Scientist: What are the two sequences? I have the target, a SirA family protein from Alphaproteobacteria, as MAPDEEQFLDATSLKCPLPVLKAKKTLKMMQEGKTLRVISTDPGSVRDFTHFCETTGNKLIEAVEGDGIFTFRICKGVGV
The starting minibinder, 78 residues long, is SPPEEEVEKVEKALAFLDEEDIEELLKIGLRGSMEKIVEMAAKVLGDPEIVKRFKRLKKPKEVKEFFVEIKKKVKEKQ

Predicted complex (target, then binder):
Amino acid sequence: MAPDEEQFLDATSLKCPLPVLKAKKTLKMMQEGKTLRVISTDPGSVRDFTHFCETTGNKLIEAVEGDGIFTFRICKGVGV
Amino acid sequence: SPPEEEVEKVEKALAFLDEEDIEELLKIGLRGSMEKIVEMAAKVLGDPEIVKRFKRLKKPKEVKEFFVEIKKKVKEKQ
């Protein structure tokens, strides 16, 4: 694991679809194969990130919930 | 009149959406999530009809123009 290479986005103050939009903008600046970790408190973000990754070619490698916080790990896909 | 803080939250959310973002959200199928922002805007504007207007829009160009209008109206409330 290489946490220093993982980008982090705190979206806990945002309501859907803003966490996905902010993640999209962050991913645009990242190299392919790098990972973005996003945290959110809006339960709608689970559906949004699942759908976003399925349709854009970014890989949702982790989606977990604990203590009202949803954590997503997204790998930037090729050509995204 | 709506609280100034709520107007500011909605304005910031809308300002975050540019035309490219709107096209992307439509392409990835997050129209339902976009409706949530429109509902927030309807509340601060006191205009529930804009939610119905949004639901009737079919073309990406119409959706982009709709958000240009709503961004302007919410900004004017500040």

Colleague: Those are the two. The target site includes a loop running from Ser13 to Pro17, a helix bearing Leu18, Val20, Leu21, Lys24 and Lys25, and another bearing Asp48, His51, Phe52 and Thr55. All structures and outcomes here are computed predictions, untested by experiment.

Scientist: The first design has lysine in place of the binder's Ser33, which lies against the target's Cys16 and Pro17 and hydrogen bonds to Asp48. How does it compare with the starting design?

Colleague: It is predicted to bind worse, and has no reliable placement on the target. Lysine could in principle pair with Asp48, but it is probably too long for the space serine occupies. Ser33 stays.

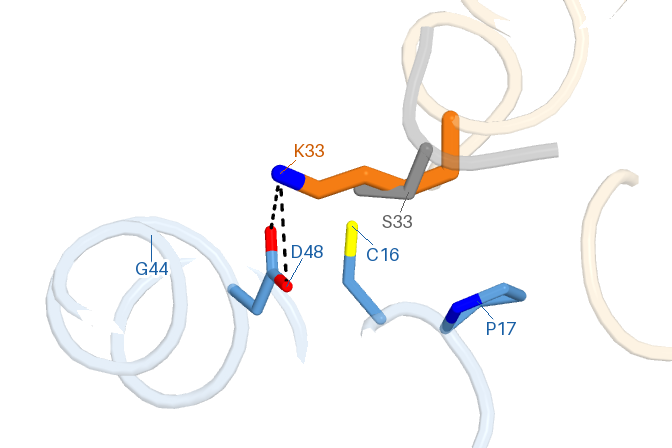
Lysine (orange) in place of binder Ser33 (gray), with target Cys16, Pro17, Gly44 and Asp48 in blue. Here and below, any dashes link polar atoms that lie close in one sampled model; the text counts only contacts that most of the models share.

Scientist: Next, the binder has threonine in place of Gly29 and lysine in place of Ile37. The glycine grazes target His51, and the isoleucine rests on Pro17. Should this pair be avoided?

Colleague: Yes, predicted binding drops, and the bound arrangement becomes uncertain. Threonine may restrict the backbone, or lysine may put charge on a nonpolar patch. The two effects can't be separated.

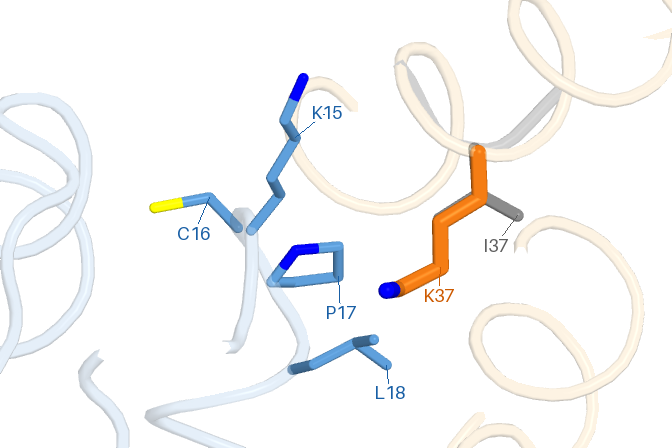
Lysine in place of binder Ile37, overlaid on the earlier pose beside target Lys15, Cys16, Pro17 and Leu18.

Scientist: Binder Ile28 contacts the target's Phe52 and Thr55 and makes a backbone hydrogen bond with His51. Is asparagine in place of Ile28 a neutral change?

Colleague: No, it's predicted to be detrimental, with no dependable pose. A polar amide is probably a poor substitute for branched hydrocarbon against the Phe52 ring.

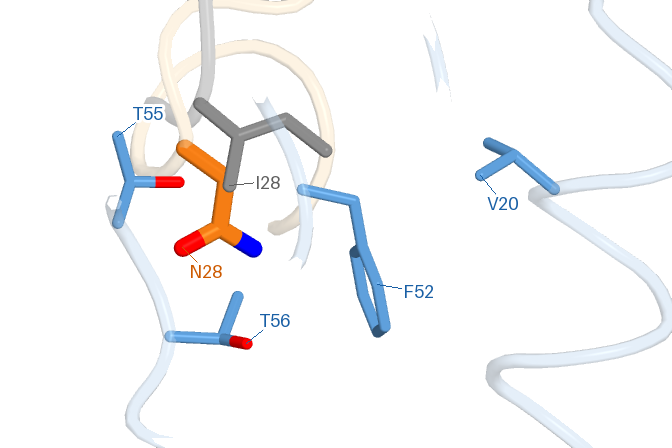
Asparagine in place of binder Ile28, with target Val20, Phe52, Thr55 and Thr56.

Scientist: Imagine the binder with only serine in place of Ala13 and histidine in place of Leu30. The alanine touches target Leu18, while the leucine sits among Val20, Asp48 and His51. How would affinity compare?

Colleague: Lower affinity is expected, and the new contacts are unresolved. Both mutations make a nonpolar contact more polar, so either could be responsible.

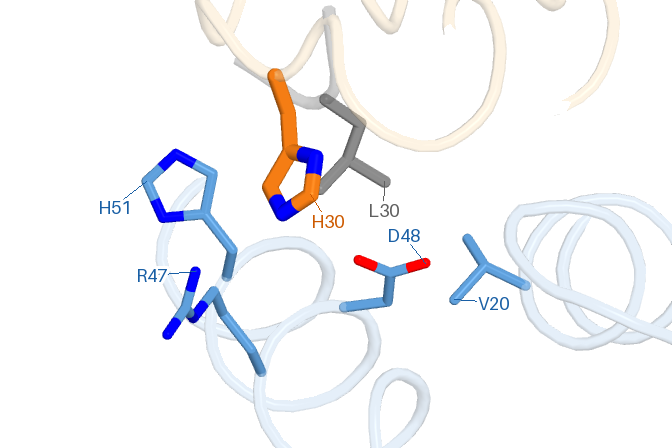
Histidine in place of binder Leu30, overlaid on the earlier pose with target Val20, Arg47, Asp48 and His51.

Scientist: Now the binder takes glutamate in place of Asp21 and histidine in place of Ile28. The aspartate touches target Leu21 and forms salt bridges with Lys24 and Lys25, and the isoleucine lies against Phe52 and Thr55. How does this compare with the running best?

Colleague: It binds worse in the prediction, without a clear docking position. Histidine may fit poorly beside Phe52, and glutamate's extra length may misplace the charge.

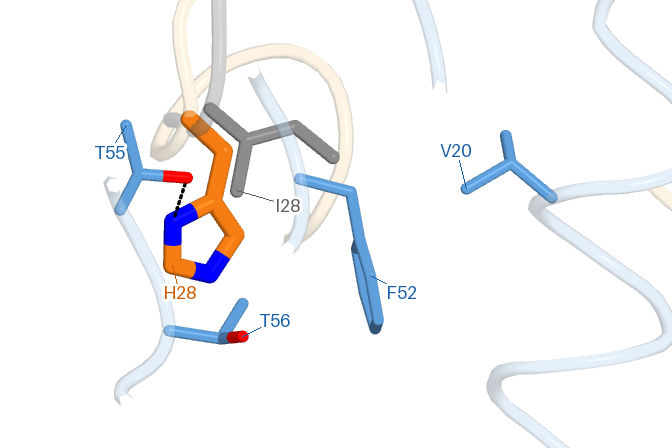
Histidine in place of binder Ile28, with target Val20, Phe52, Thr55 and Thr56.

Scientist: What about just asparagine in place of Asp21, the binder residue bridging those target lysines? Should that be avoided?

Colleague: Yes, computed binding falls. No trustworthy pose emerges, but asparagine keeps roughly the same size while losing the charge, which suggests the salt bridges matter. The starting design is still the running best.

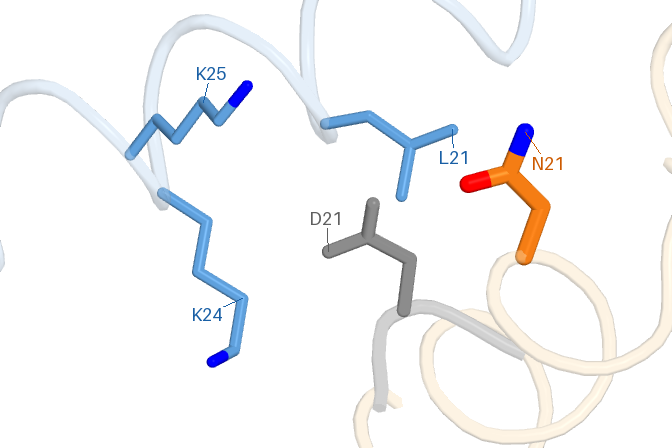
Asparagine in place of binder Asp21, with target Leu21, Lys24 and Lys25.

Scientist: Take aspartate in place of the binder's Glu24, which leans on target Lys24, plus alanine in place of its Gly32, which has no consistent target contact. Is that neutral?

Colleague: No, it's predicted to be highly beneficial, and this becomes the running best. Binder Asp24 keeps the contact with target Lys24 and adds a salt bridge, while Ala32 brushes target Arg47. Elsewhere, binder Glu20 loses its bridge to target Lys28, and Ile28 its packing against target Thr55. The new ion pair may help, or alanine may steady the binder's third helix, but neither is tested alone.

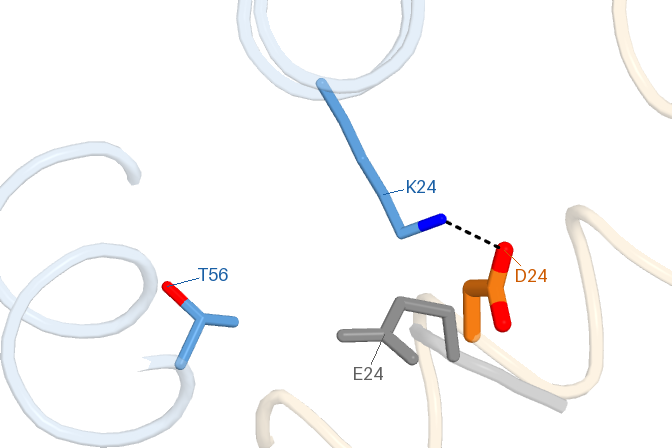
Aspartate in place of binder Glu24, with target Lys24 and Thr56.

Scientist: Suppose the only further mutation is glutamine in place of the binder's Ala13, which now just reaches target Leu18. How would affinity compare?

Colleague: Higher affinity is predicted, so Gln13 is carried forward. From the first helix, it hydrogen bonds to the backbone of target Ser13 and Lys15 and lies against Leu14 and Leu18. Its longer, flexible side chain probably fits along a loop that alanine is too short to engage.

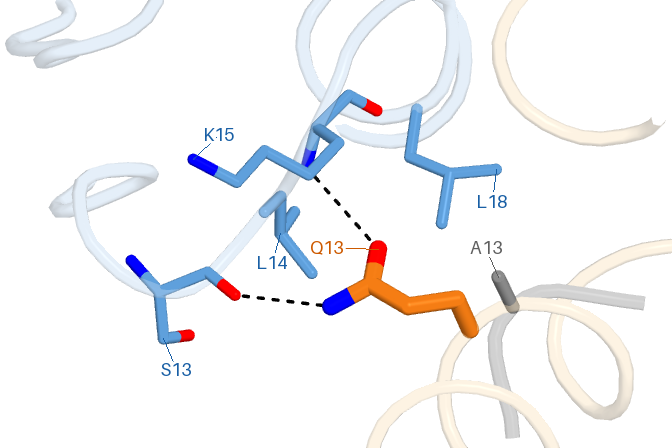
Glutamine in place of binder Ala13, with target Ser13, Leu14, Lys15 and Leu18.

Scientist: Next come glutamine in place of Leu17 and glycine in place of Leu30. The first binder leucine contacts target Leu18, and the second Pro17, Val20, Asp48 and His51. How does this design compare with the running best?

Colleague: It is modelled as binding far worse, with no settled pose. Glycine presumably leaves a gap and loosens the helix, while glutamine may weaken a hydrophobic contact. Their shares of the loss are unknown.

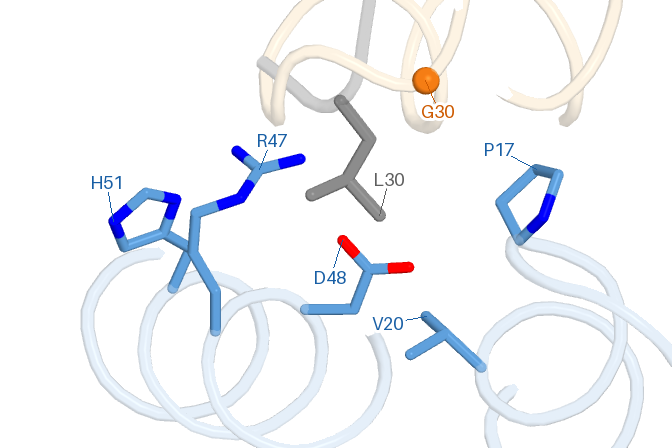
Glycine in place of binder Leu30, with target Pro17, Val20, Arg47, Asp48 and His51.

Scientist: Leu25, in the binder's second helix, rests on target Pro17. Should lysine in place of Leu25 be avoided?

Colleague: Yes, predicted binding drops sharply, and the binder can't be placed reliably. The likely cost is burying a charge against a proline ring that offers nothing to balance it.

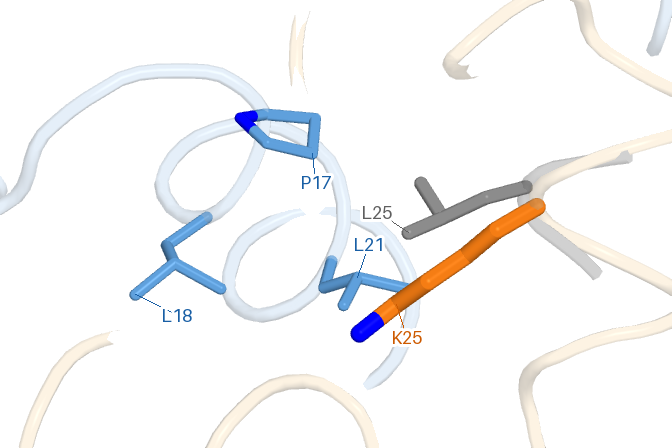
Lysine in place of binder Leu25, overlaid on the earlier pose with target Pro17, Leu18 and Leu21.

Scientist: Consider tryptophan in place of Gln13 and serine in place of Ile28. The binder's glutamine holds the target loop, and its isoleucine now contacts target Lys24 and Phe52, with backbone hydrogen bonds to His51 and Thr55. Is the pair neutral?

Colleague: No, it's predicted to be very detrimental. Trp13 lies against target Lys15 and Leu18 without glutamine's hydrogen bonds, and Ser28 only skims target His51, Phe52 and Thr55. Lost hydrophobic packing at position 28 would fit the asparagine result, though tryptophan may contribute too.

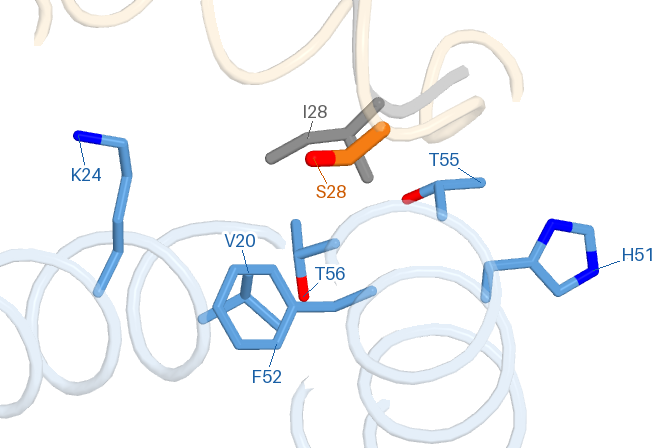
Serine in place of binder Ile28, with target Val20, Lys24, His51, Phe52, Thr55 and Thr56.

Scientist: Picture the running best with tryptophan in place of Asp24, the partner of target Lys24, and aspartate in place of Leu25, the neighbour of target Pro17. What happens to affinity?

Colleague: It is expected to be much lower, and the geometry is uncertain. Tryptophan can't form the salt bridge, and a charge at binder position 25 probably suits the proline poorly, whichever its sign.

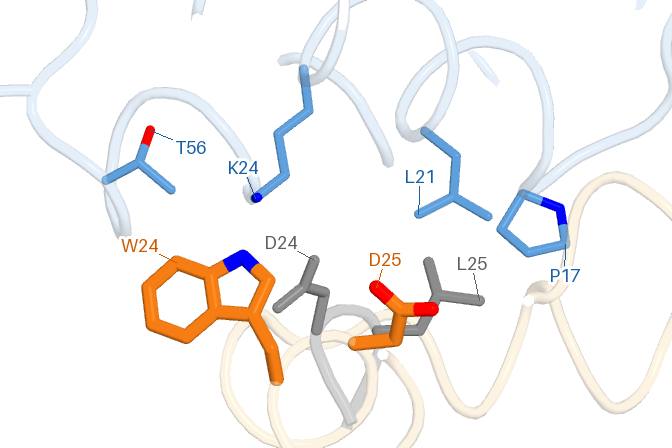
Tryptophan and aspartate in place of binder Asp24 and Leu25, overlaid on the earlier pose with target Pro17, Leu21, Lys24 and Thr56.

Scientist: Now the binder has methionine in place of Phe16, which contacts target Leu14 and Leu18, and glutamate in place of Asp24, which pairs with target Lys24. How does it compare?

Colleague: Predicted binding is comparable, so the running best stands. Methionine touches the same leucines, and glutamate keeps the salt bridge, though not the packing. Either acid seems acceptable, which hints that Ala32 contributes to the earlier gain, unless these two mutations offset each other.

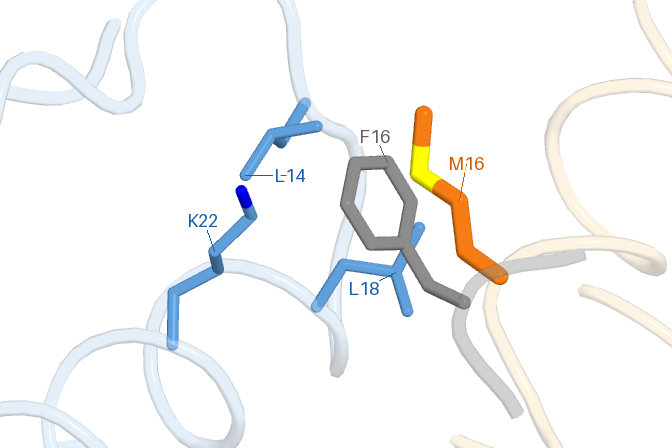
Methionine in place of binder Phe16, with target Leu14, Leu18 and Lys22.

Scientist: Binder Met40 lies along target Lys15. Should aspartate in place of Met40 be avoided?

Colleague: Not necessarily; it's neutral in the prediction, and Met40 stays. Asp40 makes no lasting contact despite the nearby lysine, so this position is probably peripheral. Binder Gln13 also loses its hydrogen bonds to the target backbone, suggesting that its benefit doesn't rest on those alone.

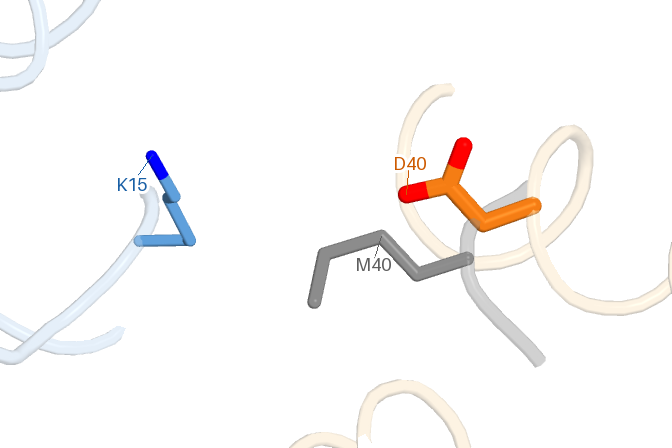
Aspartate in place of binder Met40, with target Lys15.

Scientist: Met34, in the binder's third helix, only grazes target Pro17. Is leucine in place of Met34 neutral?

Colleague: No, the computed effect is strongly detrimental. Leucine grazes Pro17 too, so the contacts don't explain the loss.

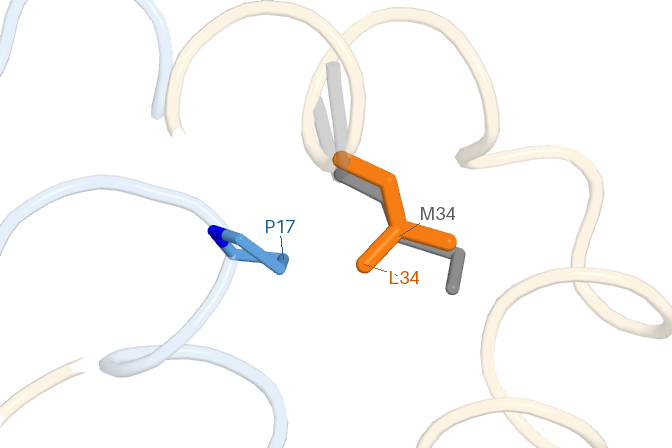
Leucine in place of binder Met34, with target Pro17.

Scientist: Imagine the running best with methionine in place of Phe16, beside target Leu14 and Leu18, and phenylalanine in place of Met34, at the edge of target Pro17. How would affinity compare?

Colleague: Much higher affinity is predicted, and both mutations are kept. Met16 retains the leucine contacts and adds target Lys22, while Phe34 packs against Pro17. Binder Ile28 gains packing with target Thr55 and Thr56, and Ser33 loses target Cys16. Aromatic rings often sit well on proline, and the other Met16 design is neutral, so Phe34 is a plausible contributor, but no design isolates it.

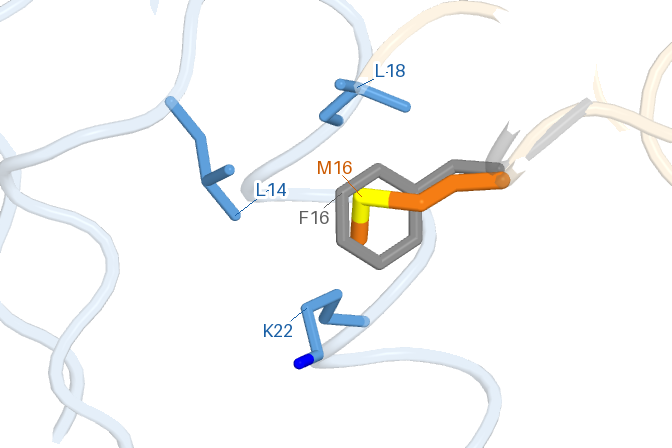
Methionine in place of binder Phe16, shown with target Leu14, Leu18 and Lys22.

Scientist: Which design is best overall?

Colleague: That last one, carrying Gln13, Met16, Asp24, Ala32 and Phe34. It is predicted to bind far better than the start, with a confidently modelled interface. Its sequence is SPPEEEVEKVEKQLAMLDEEDIEDLLKIGLRASFEKIVEMAAKVLGDPEIVKRFKRLKKPKEVKEFFVEIKKKVKEKQ

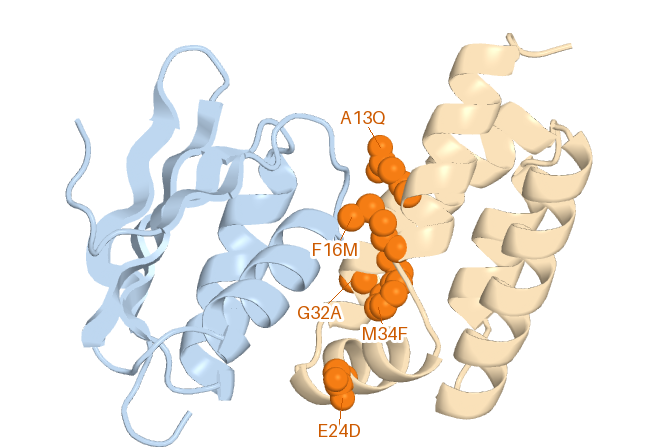
The final complex, with the target pale blue, the binder pale orange and side chains that differ from the start as orange spheres.

Scientist: So what does this target want from a binder?

Colleague: The predictions favor a hydrophobic core: binder Leu25 and an aromatic Phe34 on target Pro17, Ile28 against target Phe52, and probably Leu30 and Ile37 against target Val20 and Leu18 respectively. Around it, they favor acids at binder positions 21 and 24 facing target Lys25 and Lys24, and a small Ser33 hydrogen bonding to target Asp48. Binder Gln13 and a nonpolar residue at 16 cover target Leu14 and Leu18, and Ala32 may support the binder's helix.

They disfavor charge at binder position 25, polar side chains at 28, losing the charge at 21, lysine at 33 and leucine at 34. Replacing Leu30 or Ile37 also looks risky, though that evidence comes only from paired mutations.